# Fitting a nanobody to a heme-binding protein

A site that mixes charged and greasy side chains poses a chemical problem: a binder must cover the nonpolar patches without cutting charges off from water or a partner. The target here, a heme-binding protein from Alteromonadales, presents such a surface across its helices, loops and a strand. The binder is a 122-residue nanobody.

Target sequence: MQLAKAKQLVSKAQQAATRDGFNISVAVVDTAGLLVFFSRMDNTALGTIDVAIKKARTAALFHADSKDLGEMARAGSELYTLELTNDGMISFGGGLVIRDKEGQVIGGLGVAGATLHADEKLAQEALYG

Starting nanobody: QVQLQESGGGLVQAGGSLRLSCAASGTGFRPNRMGWYRQAPGKEREFVATITLSGSTYYADSVKGRFTISRDNAKNTVYLQMNSLKPEDTAVYYCAVDVLSIERGGVSDRYWGQGTQVTVSS

Predicted structure:
């Protein structure tokens, strides 16, 4: 994951958030789940900082969008305790796997601070829009 | 494990259409994200289109408006409808299927098809 790419993704997410009237935290991590770039808009709830970072880290470490892990991590499911691993994971929307043009995982993107569905939509728009 | 069967490639004149299919088969697996990549001679493989488990679709700029990705979850199959084909679309097309597994602790693995040739003549 290159810093220039990470900054571009964060900028795209924040532009979309501004357009839609949200204040967000956005994180980009590398393949090891280590932070490459983070930005928090003014007036964003402070709890979204850790949530955005964990969404990005979850996607990078599991090669799976955080939304897609939710069914396995629900109460009564076989991986119910999954969110307790890796110093805490997020199994709801807003975390996306970042791949290069050849399809290889290069990191993760995390968006938090809008709504559950808006976080996911903003992340998807930043990465693919 | 997971096996991918691609079909629908071939030779077509510019302006024509093709529909690619990729069926995933195996036991105890669940596809999540599915997609298409392509590789022209002498070039790096490039992203074409992707579709999420919930049906959201995304496209490379070069194919927007001409290509449509879809999926049939009951058949674990992803499709690529390619319209208004151009000689620049000539490539080997690969399907990519991401698979979530409880047995792998929620880790997703990507599987690649063997590729299908699409040739667009002018």

Residues are numbered sequentially along each chain, not by an antibody scheme. All structures, and all verdicts on whether binding strengthens, weakens or holds, come from computation rather than measurement. Each design mutates the parent, meaning the best nanobody so far.

## The charged and aromatic contacts

What does D98Y do in CDR3, where the aspartate forms a salt bridge with the target's R99? Predicted affinity decreases. The tyrosine packs against R99 and the binder's S108 gains a hydrogen bond to the backbone of target H63, but binder R110 stops packing on R99. A neutral ring probably cannot make up for the lost charge pair.

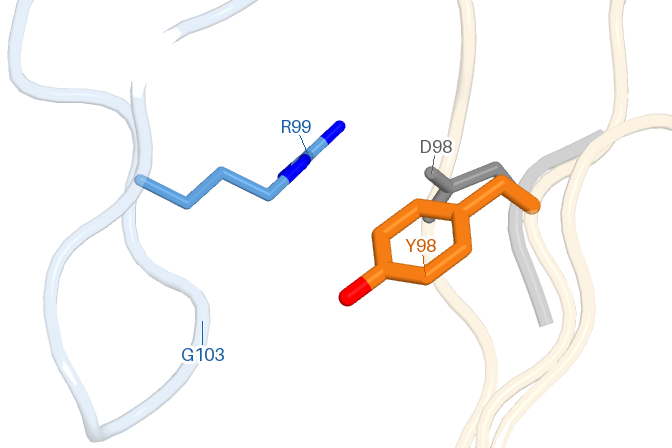
D98Y beside target R99 and G103, with the old side chain gray, the new one orange and target residues blue. Only one of the repeated predictions is pictured each time, with dashes for its possible hydrogen bonds; a bond that most other predictions lack is treated as absent in the text.

How do T50V, D98E and G106S fare together? T50 in CDR2 rests on target Y128, D98 pairs with target R99, and G106 in CDR3 grazes target F62, L69, M72 and L79. The design scores far below the parent. It yields no reliable binding arrangement, so the damage cannot be traced to one mutation.

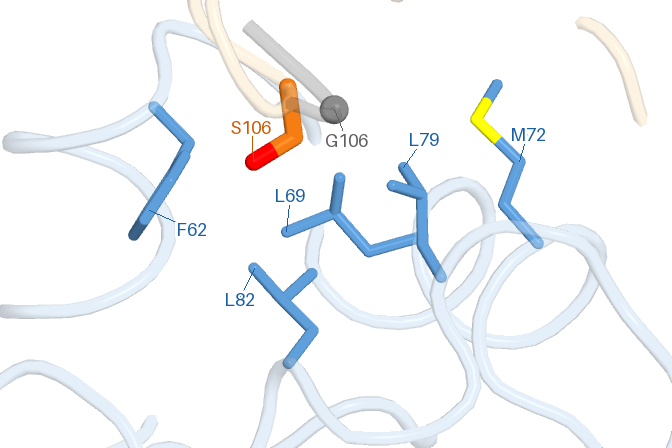
G106S with target F62, L69, M72, L79 and L82.

What follows from combining R33T, Y58S and R110T? In CDR1, R33 forms a salt bridge with target D65 and lies against Y128. In CDR2, Y58 hydrogen-bonds to target Q124 and packs on it and Y128, while R110 in CDR3 leans on the like-charged target R99. The combination is predicted to be very damaging, and its placement is uncertain. Shortening all these side chains may remove too much of the interface at once.

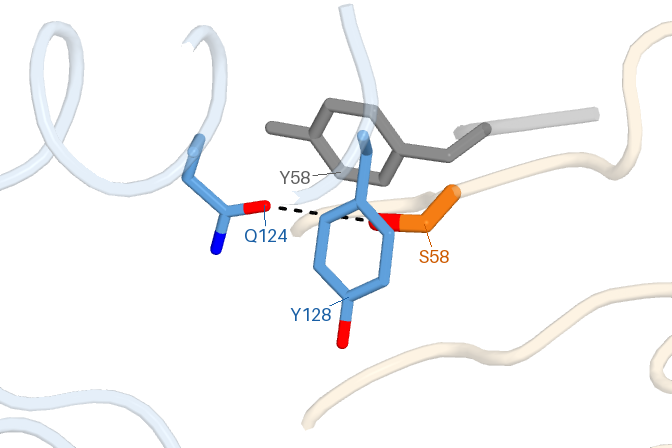
Y58S with target Q124 and Y128.

## CDR3 and the nonpolar patch

What is the effect of L100P, where the leucine packs against target D68 and M72? It is predicted to be tolerated, and the parent stays. Proline keeps the M72 contact. Elsewhere in the binder, F29 reaches M72 and S54 hydrogen-bonds to target K67, while S108 leaves target A64. These gains and losses may balance.

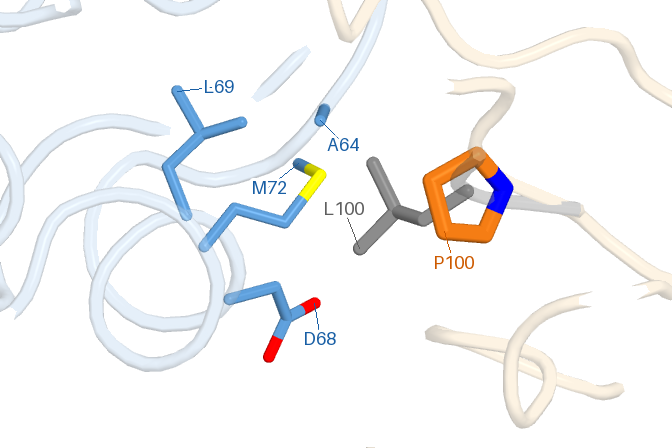
L100P with target A64, D68, L69 and M72.

How does G105I compare, given that the glycine only brushes target F62, L79 and L82? It scores level with the parent and is not kept. Isoleucine packs on L79, and binder S108 bonds to the target's H63 backbone. However, binder I102 loses target E78 and L79, and binder V107 loses F62, so the added bulk seems merely to redistribute contact.

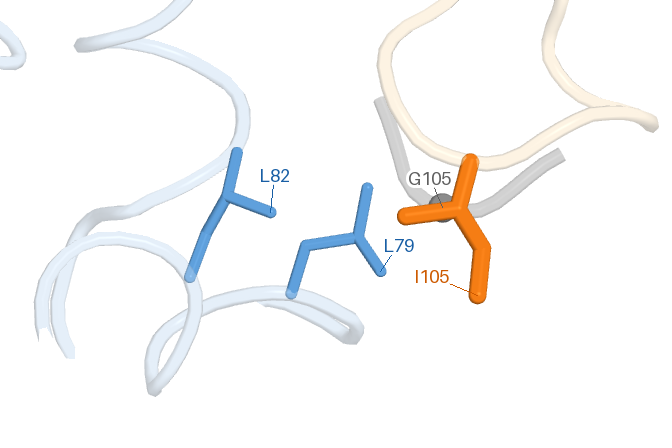
G105I with target L79 and L82.

## CDR2 beside the target's Y128

What happens with T50D, which puts a charge where threonine packs on target Y128? It is expected to enhance affinity, and this design becomes the parent. The aspartate hardly meets Y128, and binder R33 stops packing on that ring. Meanwhile, the binder's R45 and S108 gain hydrogen bonds to the target backbone at E102 and H63, respectively. The benefit may be indirect, through a better seating of the nanobody.

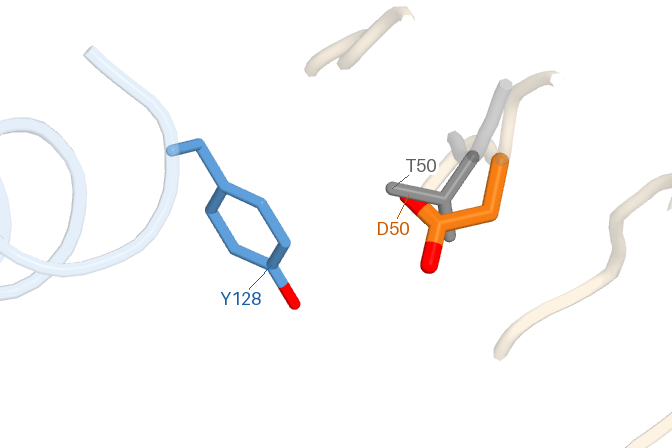
T50D beside target Y128.

## CDR3 around the target's F62 and L79

How does the interface respond to I102V, which trims a carbon from a side chain lying on target M72, E78 and L79? Predicted affinity increases, and the mutation is carried forward. Valine touches the same residues, so the contacts do not explain the gain. The smaller side chain may simply fit more comfortably.

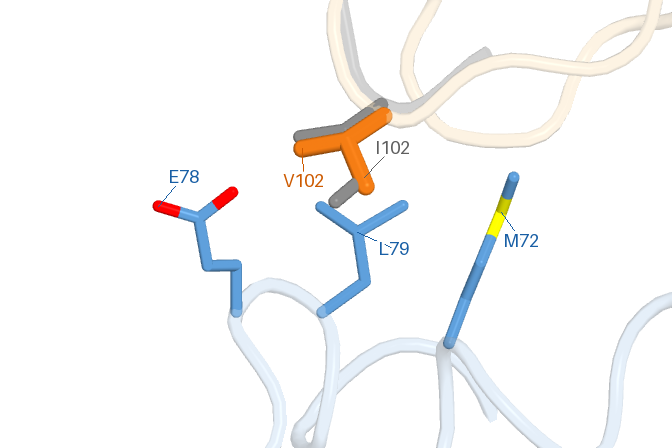
I102V with target M72, E78 and L79.

What does G106R do to a position in light contact with target F62, A64, L69, M72 and L79? It is expected to reduce affinity sharply. The nanobody shifts, and the arginine finds no lasting partner. Binder N32 loses its hydrogen bond to target D68, binder L100 leaves D68, and framework E44 leaves target E102. This nonpolar spot probably cannot accommodate a long, charged side chain.

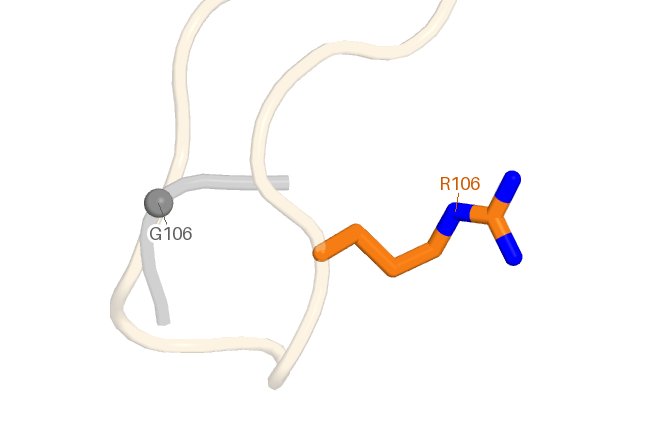
G106R, with the old binder laid onto the new pose and no target residue close enough to be drawn.

Where does V107L leave the design, given that valine packs on target F62? Predicted affinity is essentially unchanged, and the parent stands. Leucine covers the same ring, which suggests that either aliphatic side chain serves.

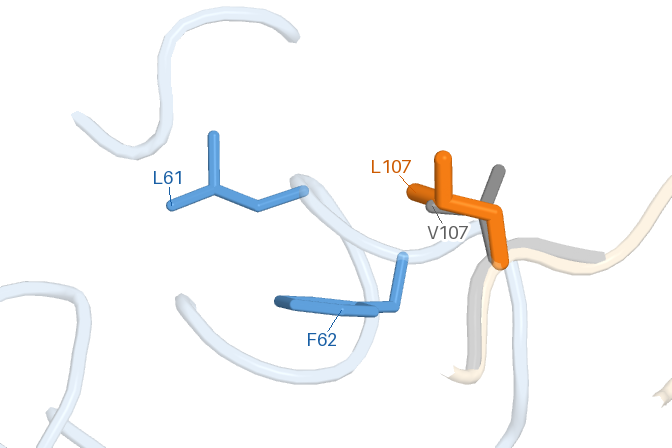
V107L with target L61 and F62.

## CDR3 and the target's R99

What comes of S101I, G105M and R110D together? The binder's S101 skims target M72, and G105 skims target F62, L79 and L82. R110 packs on target R99 and, in this parent, hydrogen-bonds to the target's G103 backbone. The set is expected to hurt badly, and no dependable complex emerges. Aspartate might seem a natural partner for R99, but its own effect cannot be separated from the others.

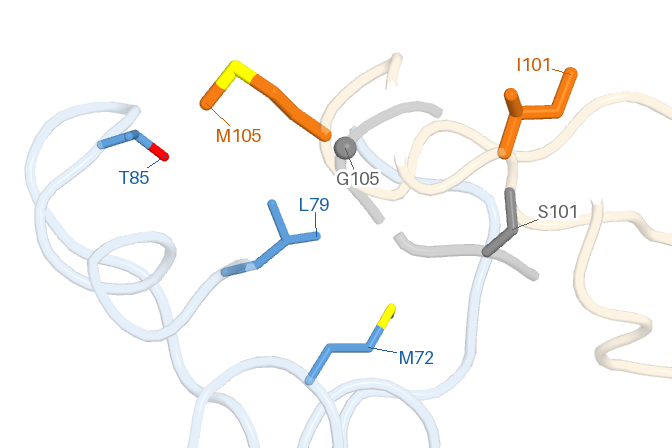
G105M and S101I with target M72, L79 and T85.

How does R110S fare alone, replacing the arginine that touches target R99 and G103? It scores below the parent. Serine scarcely reaches R99, and the backbone hydrogen bond is gone. Arginine's reach and hydrogen bonding apparently outweigh the cost of sitting near another positive charge.

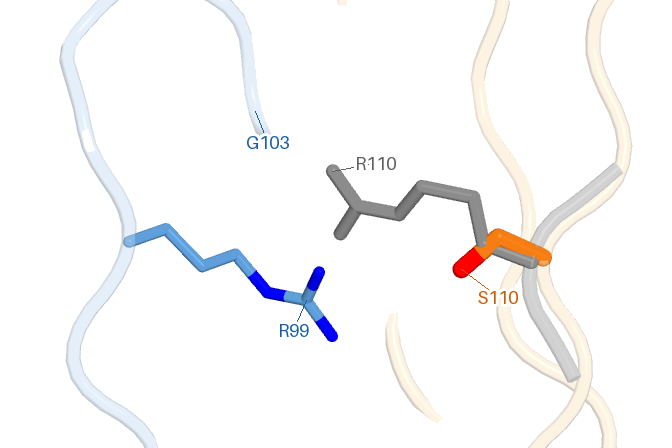
R110S with target R99 and G103.

## CDR3 along the target's helices

What do L100M, G105Y and V107L do in combination? L100 now packs on target D68, L69 and M72, G105 lightly contacts target F62, L79 and L82, and V107 lies on F62. The design is predicted to be advantageous and becomes the parent, with all three mutations retained. Methionine packs on target A64, D68 and L69, tyrosine makes only glancing contact, and leucine stays on F62. Since V107L alone was neutral, the gain probably involves one or both of the others, but neither is isolated.

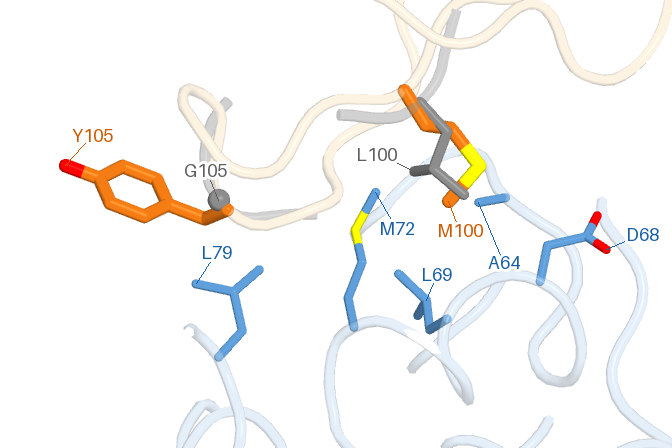
L100M and G105Y with target A64, D68, L69, M72 and L79.

## The CDR2 tyrosines

What is the result of Y59H, at a position with no persistent target contact? The design scores about the same as the parent and is not adopted. Histidine also makes no lasting contact, which likely explains the indifference.

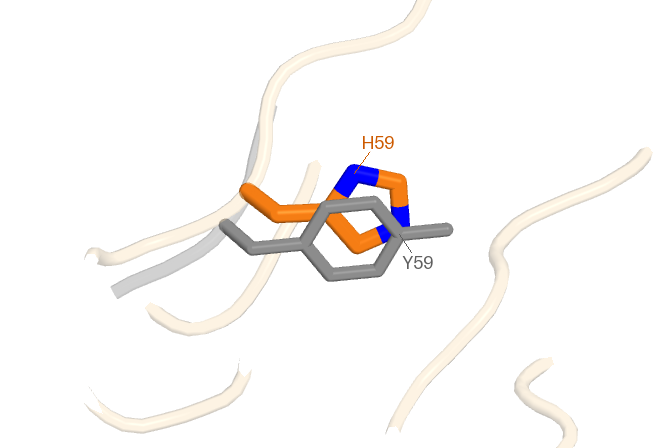
Y59H, with no target residue close enough to be drawn.

And what of Y58V, where the tyrosine hydrogen-bonds to target Q124 and packs on Y128? The mutation is predicted to be tolerated, though it is not kept. Valine still packs on Y128, but the Q124 bond disappears, as does a hydrogen bond from binder R33 to Y128. These bonds seem to add little net strength, perhaps because water can replace them.

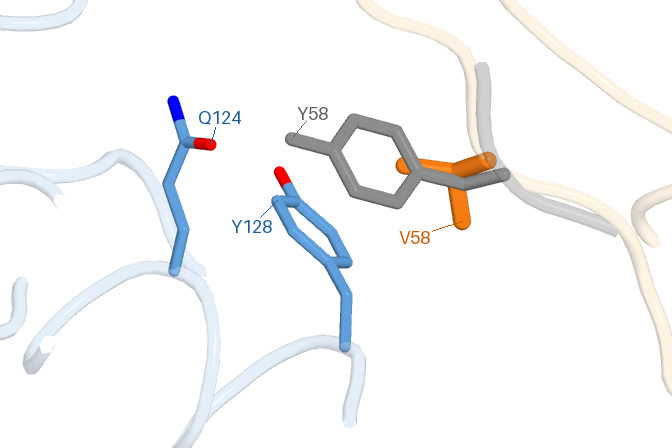
Y58V with target Q124 and Y128.

## The contact with the target's F62

How does L107R affect the design, given that the leucine lies against target F62? It is expected to hurt. Arginine still packs on the ring, but neighboring binder S108 loses its hydrogen bond to the target's H63 backbone. A charge at this nonpolar contact may unsettle the loop.

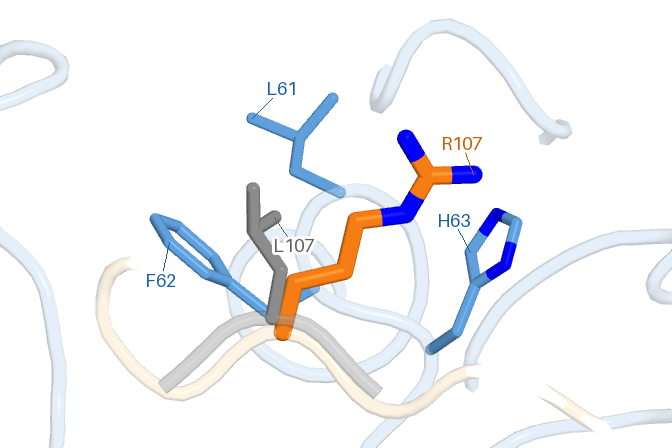
L107R with target L61, F62 and H63.

What happens when D98E, G106S and L107P are combined? D98 pairs with target R99, G106 grazes target F62, L69, M72 and L79, and L107 covers F62. Predicted affinity decreases steeply. Glutamate keeps the salt bridge, serine brushes only F62, and proline packs on target F62 and H63. Binder V102 trades target E78 for F62 and L69, and binder M100 leaves target A64. Binder Y58 gains packing on target Q124, while R33 loses its bond to target Y128.

CDR3 appears to be rearranged, although no single mutation can be blamed. Every design that replaces G106 scores far below its parent, which suggests that the loop needs glycine's small size or flexibility.

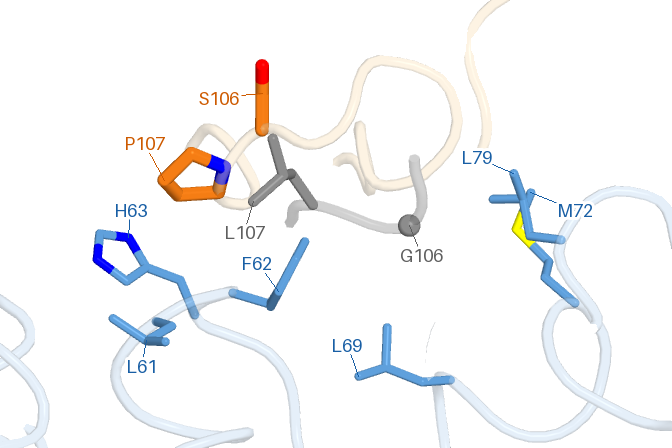
L107P and G106S with target L61, F62, H63, L69, M72 and L79.

What does L107M do to the leucine's contact with target F62? Predicted affinity holds steady, and the parent is retained. Methionine packs on the ring too, and binder Y58 gains packing on target Q124. Like valine and leucine, methionine seems to supply the uncharged, greasy surface that suits this spot.

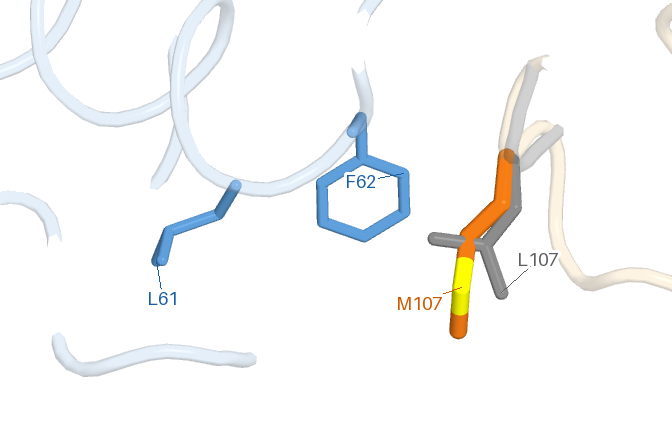
L107M with target L61 and F62.

## What this target wants from a binder

The best design carries T50D, L100M, I102V, G105Y and V107L. It scores far above the starting nanobody, and its interface is modelled with confidence.

Final nanobody: QVQLQESGGGLVQAGGSLRLSCAASGTGFRPNRMGWYRQAPGKEREFVADITLSGSTYYADSVKGRFTISRDNAKNTVYLQMNSLKPEDTAVYYCAVDVMSVERYGLSDRYWGQGTQVTVSS

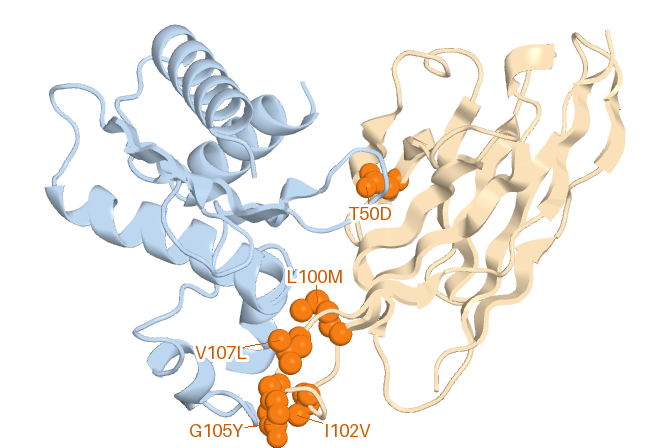
The whole final complex, with the target pale blue, the binder pale orange and side chains that differ from the start shown as orange spheres.

The predictions favor a CDR3 that lays nonpolar side chains over the target's F62, L69, M72 and L79. That means valine over isoleucine at binder position 102, and valine, leucine or methionine at 107. Methionine at 100 and tyrosine at 105 are supported only as part of a combination, and position 106 is best left as glycine.

Around that patch, the predictions favor aspartate at binder position 98 to pair with target R99, arginine at 110 to reach the target's G103 backbone, and aspartate over threonine at 50. The modelled interface also includes salt bridges from binder R30 and R33 to target E71 and D65. Hydrogen bonds run from binder N32 to target D68, and from binder R45, F47 and S108 to the target backbone. None of these binder residues is tested alone.

Binder positions 58 and 59 appear more forgiving. The changes to avoid, by prediction, are arginine at 106 or 107, a neutral ring in place of D98, and shortening R110 to serine.